Researcher: Our nanobody covers a largely helical patch on a Rap1a immunity protein domain-containing protein from Granulicella tundricola, shown here as what may be a single domain.

The target is: MAQTSGLGLYQSCQLTTKPENSLSENDHLRYVTCVVFVTAITMGYEMGTKTRCVAAGTTNTQLGIIVYKYLDDHPEMLNLDPGTLTIRAVRQAFPCPVKH

The starting nanobody is: QVQLVESGGGLVQAEGSLRLSCLVSGDVDIFVRMGWYRQAPGKQREFVARIKGSGSIDYADSVRGRFTISKDNSKKTLYLQMGSLQPEDTAVYYCRLIVGSDYWGQGTQVTVSS

Predicted starting complex, target first:
Amino acid sequence: MAQTSGLGLYQSCQLTTKPENSLSENDHLRYVTCVVFVTAITMGYEMGTKTRCVAAGTTNTQLGIIVYKYLDDHPEMLNLDPGTLTIRAVRQAFPCPVKH
Amino acid sequence: QVQLVESGGGLVQAEGSLRLSCLVSGDVDIFVRMGWYRQAPGKQREFVARIKGSGSIDYADSVRGRFTISKDNSKKTLYLQMGSLQPEDTAVYYCRLIVGSDYWGQGTQVTVSS
Repeated sequence: MAQTSGLGLYQSCQLTTKPENSLSENDHLRYVTCVVFVTAITMGYEMGTKTRCVAAGTTNTQLGIIVYKYLDDHPEMLNLDPGTLTIRAVRQAFPCPVKH
Repeated sequence: QVQLVESGGGLVQAEGSLRLSCLVSGDVDIFVRMGWYRQAPGKQREFVARIKGSGSIDYADSVRGRFTISKDNSKKTLYLQMGSLQPEDTAVYYCRLIVGSDYWGQGTQVTVSS
């Protein structure tokens, strides 16, 4: 939960693109930091909005990859809040039209 | 405190080659997006090539197949290998780094004679 910036989120989530068994102990901790953060933010967002637009079967590592690729495409946004960036990335990957 | 310094420009004959370098100095350890841009006299600055932290590379259509962007993270250096140069490639070439903030070098002149 030590994600203080979009740059920090980018650095930690970059590790989700690598085989987990290839990571050093320090890199593995960074990997876990990414996955725990993005999963928690996504779950909180879905609970708060009462939506379930993330595709069934999406793994926590896949959420990390989605966030990393979004940030890699938007380097100008890396000074922004990591929770906001996670939500933007997830909404782009899993659009969720309003339903009644 | 981030500085970008280009080098390797000069005068070259048409169909010749040049290699540009961009040295990054200062308090930056992560190169998220780097690229090359150019500006000919009387024209707008235009995109040439970019490389992302993921390794993804894009080229402007006018240089695809002739120019190659690369980087060496251990040397904090971005490269542009320019081949099959034409007079239309004459411009000041600029290095760019985006990592939240947007950084530009001061440019290096490339002149291609016919």

What does that patch look like?

Modeller: The target's Leu7, Tyr10, Gln11 and Gln14 form one side, and its Tyr68, Asp72, Asp73, Pro75, Glu76 and Leu78 the other, with Asn79 in an adjoining loop. All three binder CDR loops reach it. Numbering is sequential along each chain, without an antibody scheme. Every structure and outcome here is computed from a modelled interface, and none is measured.

Researcher: The binder's Val32, in CDR1, rests against the target's Tyr10, Pro75 and Leu78. What does V32A do?

Modeller: It is predicted to be harmless, with no real gain, so the starting design remains the running best. Alanine keeps only the Tyr10 contact, which suggests that valine's reach to the other two adds little.

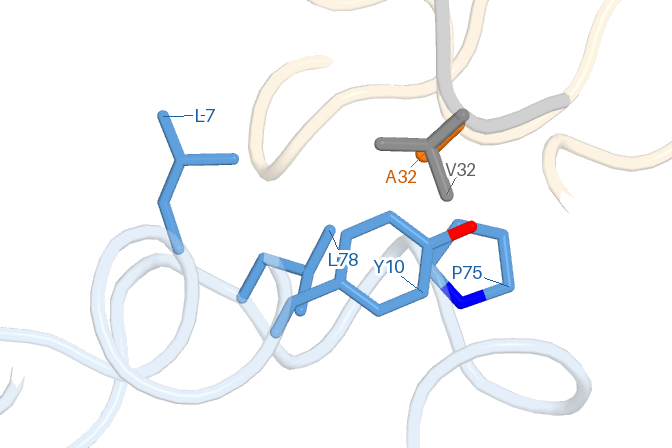
V32A beside the target's Leu7, Tyr10, Pro75 and Leu78, with the old side chain gray, the new one orange and target residues blue. The close-ups each come from a single predicted structure, whose polar contacts are dashed; the description keeps to bonds found in a majority of the models.

Researcher: Next door, the binder's Arg33 hydrogen-bonds to the backbone of the target's Asp72 and Asp73 and leans on Pro75. And R33G?

Modeller: It comes out ahead in the prediction and becomes the running best. Glycine gives up those bonds and only grazes Pro75. Perhaps fitting a long, flexible, charged side chain here costs more than its bonds return.

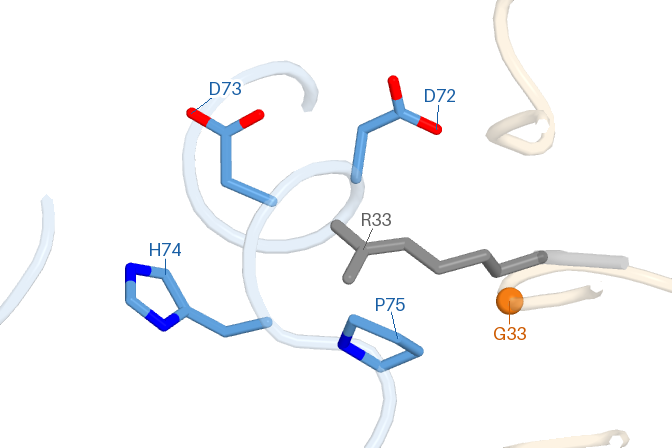
R33G with the target's Asp72, Asp73, His74 and Pro75.

Researcher: In CDR3, the binder's Gly100 makes a backbone-to-backbone hydrogen bond with the target's Pro75. How does G100K fare?

Modeller: The modelled interaction gets much weaker, and the edit is dropped. No reliable pose emerges, so there are no new contacts to read. A bond between backbones needs a close approach, which lysine may obstruct.

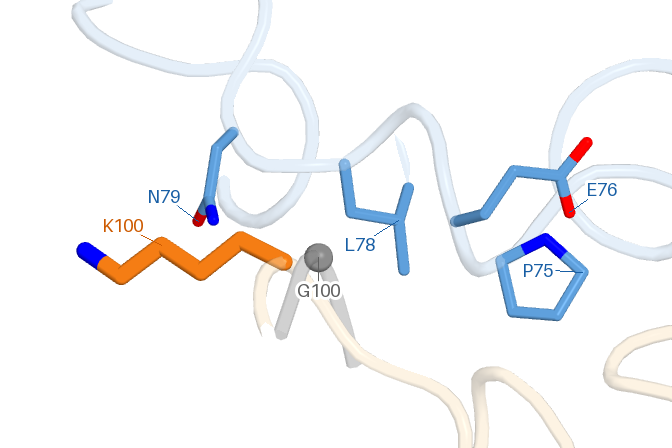
G100K laid onto the earlier design's pose, near the target's Pro75, Glu76, Leu78 and Asn79.

Researcher: What about G100S, putting a small polar residue in place of that same glycine beside Pro75?

Modeller: This design also falls far behind the running best in the prediction, and its placement is uncertain. Even serine may be too large, or the loop may need backbone angles that only glycine adopts easily.

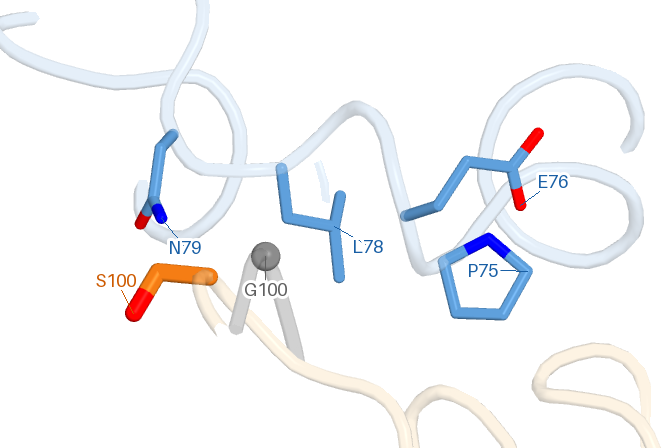
G100S laid onto the earlier design's pose, near the target's Pro75, Glu76, Leu78 and Asn79.

Researcher: The binder's Ile98, also in CDR3, lies against the target's Pro75 and Glu76. What happens with I98Y?

Modeller: It is predicted to be harmful and is not kept. Tyrosine still touches Pro75 and hydrogen-bonds to its backbone, while the binder's Arg50 gains a bond to the target's Asp73 backbone. But the Glu76 contact goes, and the binder's Ile30, Val32 and Val99 lose touch with Gln11, Pro75 and Leu7, respectively. The ring seems to shift the binder, trading away packing for hydrogen bonds.

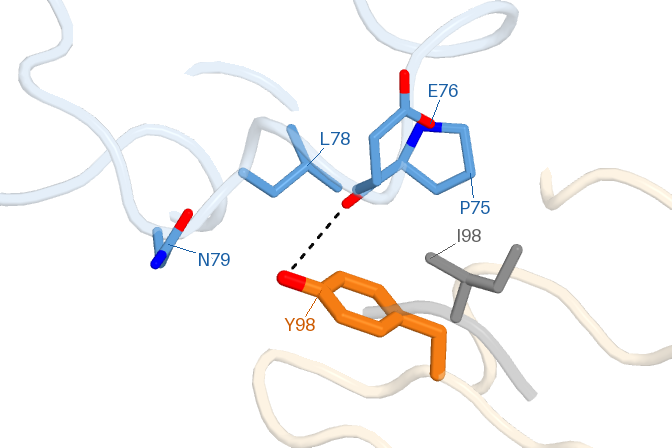
I98Y with the target's Pro75, Glu76, Leu78 and Asn79.

Researcher: Back at the binder's Gly100, with its backbone bond to Pro75, what does the hydrophobic edit G100L give?

Modeller: It is predicted to bind far more weakly, again without a dependable pose, so glycine stays. Charged, polar and nonpolar replacements all fare badly, pointing to space or backbone shape as the likely constraint.

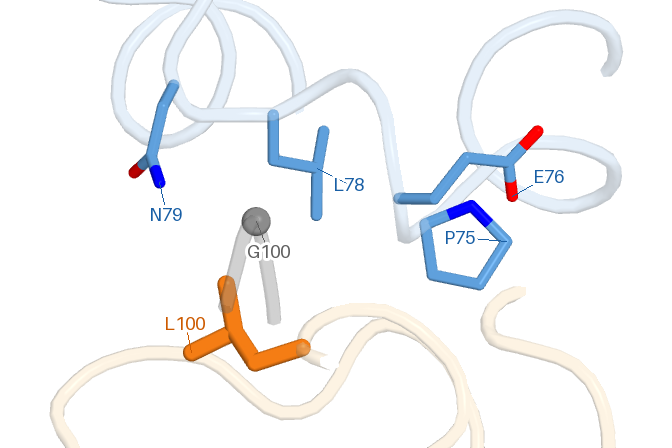
G100L laid onto the earlier design's pose, near the target's Pro75, Glu76, Leu78 and Asn79.

Researcher: The binder's Val99 sits against the target's Leu7. How does V99Y compare with the running best?

Modeller: It comes out far behind in the prediction and is set aside. Tyrosine still touches Leu7, so the contacts don't explain the drop. A large ring may simply fit this part of CDR3 poorly.

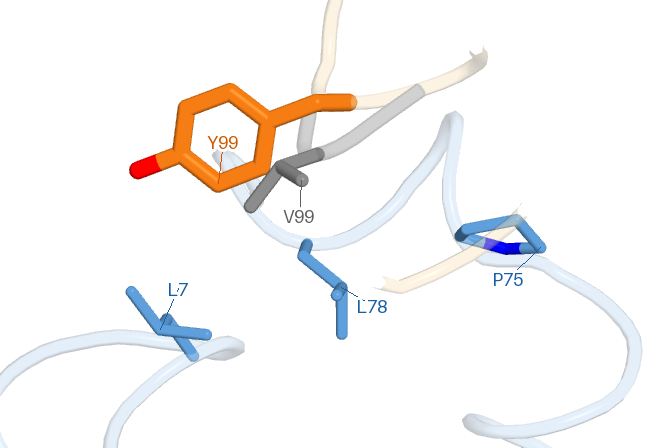
V99Y with the target's Leu7, Pro75 and Leu78.

Researcher: And I98F, replacing the binder's isoleucine over Pro75 and Glu76 with a ring that has no hydroxyl?

Modeller: The modelled interaction gets much weaker, with no trustworthy pose, and isoleucine stays. Both aromatic residues do worse here, suggesting that a compact aliphatic shape suits the site. Tyrosine's hydrogen bond might explain its smaller penalty.

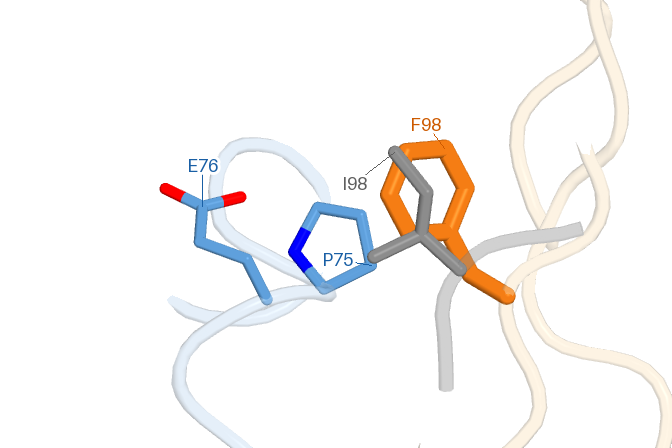
I98F with the target's Pro75 and Glu76.

Researcher: The running best has glycine at binder position 33, only brushing the target's Pro75. What does G33N do?

Modeller: It is predicted to bind more tightly and becomes the running best. Asparagine settles against Pro75. Elsewhere, the binder's Ser54 gains a backbone hydrogen bond to the target's Tyr68, while its Ile30 loses a contact with Leu7. A modest side chain plausibly fills the space that glycine leaves, without arginine's bulk or charge.

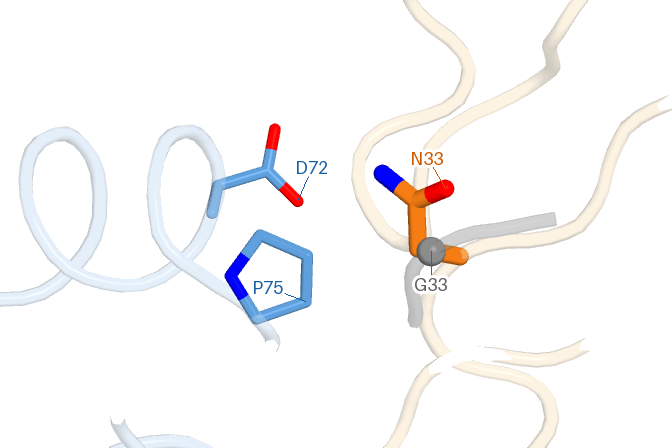
G33N with the target's Asp72 and Pro75.

Researcher: In CDR2, the binder's Gly53 hydrogen-bonds through its backbone to the target's Asp72. What about G53R?

Modeller: It is predicted to be very harmful and is discarded. The model finds no convincing placement. Arginine could in principle pair with aspartate, but there is probably no room for it where the backbone comes so close.

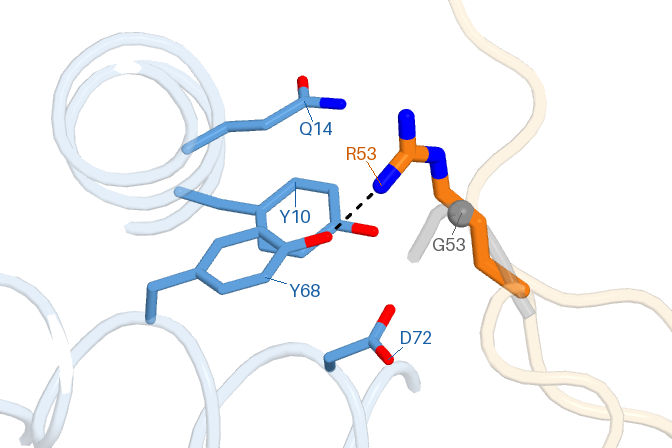
G53R with the target's Tyr10, Gln14, Tyr68 and Asp72.

Researcher: The binder's new Asn33 rests on the target's Pro75. How does N33T fare?

Modeller: It comes out behind in the prediction, so asparagine stays. Threonine also meets Pro75, and the binder's Asp29 gains a hydrogen bond to the target's Gln11, so the contacts leave the decline unexplained. Threonine's branching next to the backbone may fit less well.

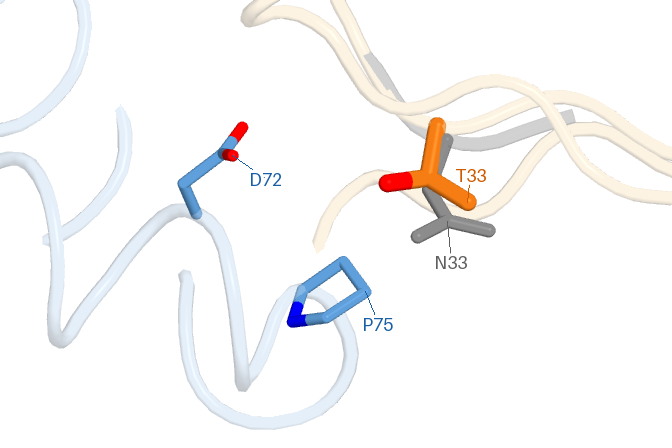
N33T with the target's Asp72 and Pro75.

Researcher: At the edge of the site, the binder's Ser101 in CDR3 only skims the target's Asn79. What comes of S101D?

Modeller: The modelled interaction is about the same, and the running best stands. Aspartate forms a hydrogen bond with Asn79, but at the rim such a bond may merely replace one with water.

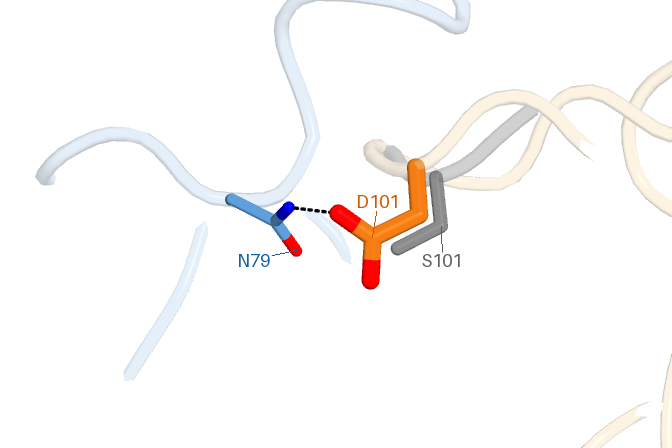
S101D with the target's Asn79.

Researcher: And S101N, an uncharged replacement for that same serine near Asn79?

Modeller: It comes out level in the prediction, so serine is retained. Asparagine also hydrogen-bonds to Asn79. With or without a charge, this extra bond appears to add little.

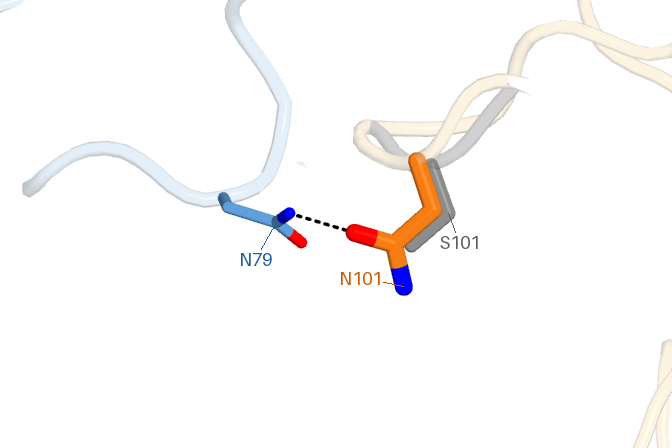
S101N with the target's Asn79.

Researcher: G53A adds just a methyl group to the binder's Gly53, whose backbone bonds to Asp72. What is the result?

Modeller: It is predicted to bind much more weakly, and glycine stays. Alanine touches the target's Tyr10, but the bond to Asp72 disappears. The binder's Ser54 also loses its backbone bonds to Tyr68 and Asp72, and its Lys52 no longer lies against Asp72. One methyl seems enough to unseat CDR2, consistent with the result for arginine.

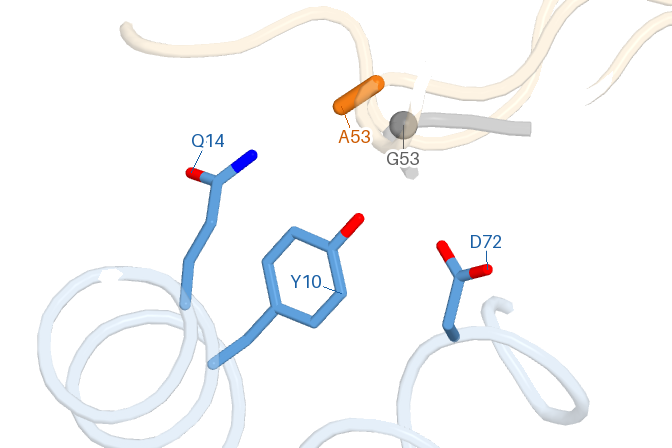
G53A with the target's Tyr10, Gln14 and Asp72.

Researcher: The binder's Ser54 makes those two backbone bonds, touches Tyr68 and has a further hydrogen bond to Asp72. What does S54I do?

Modeller: The modelled interaction gets far weaker, so the edit is left out. Isoleucine keeps the backbone bonds and contacts the target's Tyr68, Lys69 and Asp72. However, the hydroxyl's bond to Asp72 is gone, as is the packing of the binder's Lys52 against that residue. Covering a carboxylate with hydrocarbon while removing its bonding partner is probably costly.

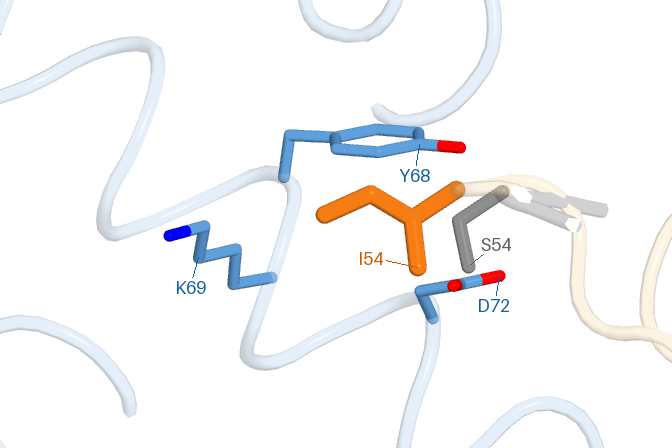
S54I with the target's Tyr68, Lys69 and Asp72.

Researcher: The binder's Lys52 lies along the target's Asp72 and forms a salt bridge with Asp73. How about K52Y?

Modeller: It is predicted to be strongly harmful, and lysine stays. No clear pose is found. Tyrosine cannot supply a positive charge to this acidic pair, which is a likely cause, though its bulk could also matter.

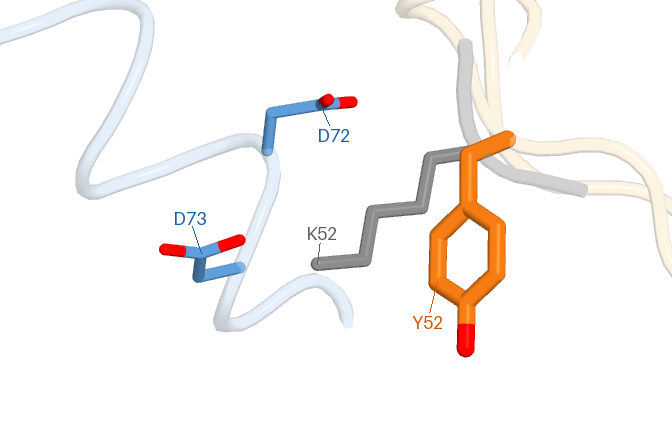
K52Y with the target's Asp72 and Asp73.

Researcher: Returning to the binder's Ser101 and its faint contact with Asn79, what does S101V give?

Modeller: It is predicted to bind more weakly and is not carried forward. Valine makes no lasting contact with the target. Since serine, aspartate and asparagine perform alike, this position seems to prefer a polar residue, perhaps because it faces water.

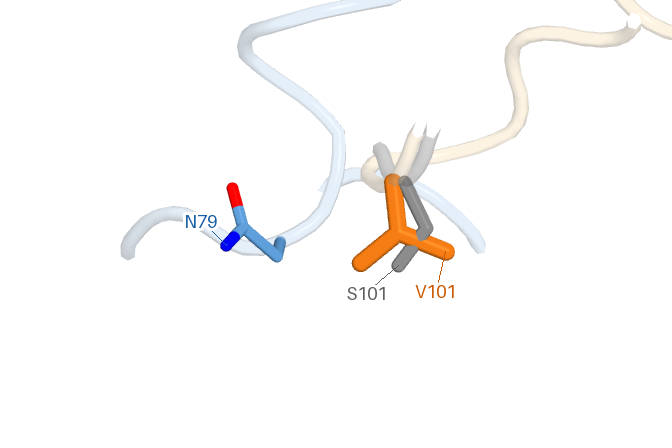
S101V with the target's Asn79.

Researcher: In the running best, the binder's Val32 touches the target's Tyr10 and Leu78. What happens with V32R?

Modeller: It falls far behind in the prediction, so valine remains. Arginine keeps Tyr10, reaches Gln11 and hydrogen-bonds to Gln14, but leaves Leu78. Alanine lost Leu78 without penalty in the starting design, so the likelier problem is a large charged group in a mostly nonpolar spot.

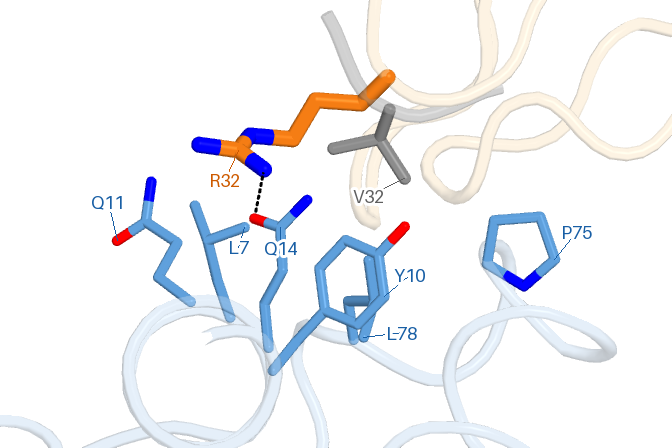
V32R with the target's Leu7, Tyr10, Gln11, Gln14, Pro75 and Leu78.

Researcher: The binder's Ile30, in CDR1, contacts the target's Tyr10 and Gln11. And I30V?

Modeller: It is predicted to be harmless but no improvement, leaving the running best unchanged. The shorter valine keeps Gln11 and loses Tyr10, a contact that apparently contributes little from this position.

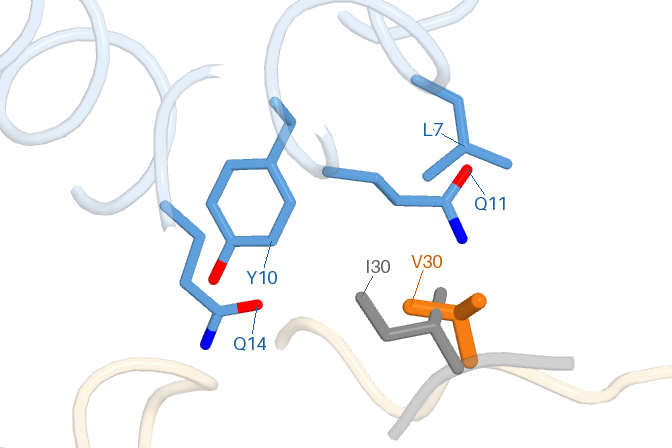
I30V with the target's Leu7, Tyr10, Gln11 and Gln14.

Researcher: Which design is best overall?

Modeller: The one carrying only R33N, reached by way of glycine. It comes out far ahead of the start in the prediction, with moderate confidence in its modelled interface.

Its sequence is: QVQLVESGGGLVQAEGSLRLSCLVSGDVDIFVNMGWYRQAPGKQREFVARIKGSGSIDYADSVRGRFTISKDNSKKTLYLQMGSLQPEDTAVYYCRLIVGSDYWGQGTQVTVSS

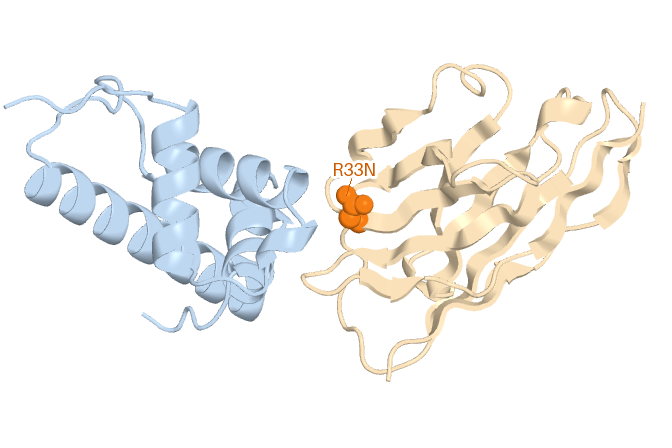
The whole final complex, with the target pale blue, the binder pale orange and the side chain that differs from the start as orange spheres.

Researcher: So what does this target want from a binder?

Modeller: The predictions favor close backbone contact at two places: the binder's Gly53 against the target's Asp72, and its Gly100 against Pro75. Every replacement tried for either glycine is heavily penalized. Around the first, they favor a positive Lys52 for the target's Asp73 and a small hydrogen-bonding Ser54 for Asp72. Around the second, they favor aliphatic Ile98 over the target's Pro75 and Glu76, and Val99 against Leu7.

In the binder's CDR1, asparagine is the best residue tried at position 33, beside Pro75. Isoleucine or valine serves at 30, and valine or alanine at 32. Position 101 accepts serine, aspartate or asparagine.

The predictions disfavor aromatic rings at binder positions 52, 98 and 99, arginine at 32 or 33, and branched hydrophobic residues at 54 and 101. On this surface, an added hydrogen bond appears to count for less than side chains that fit and leave the loops seated.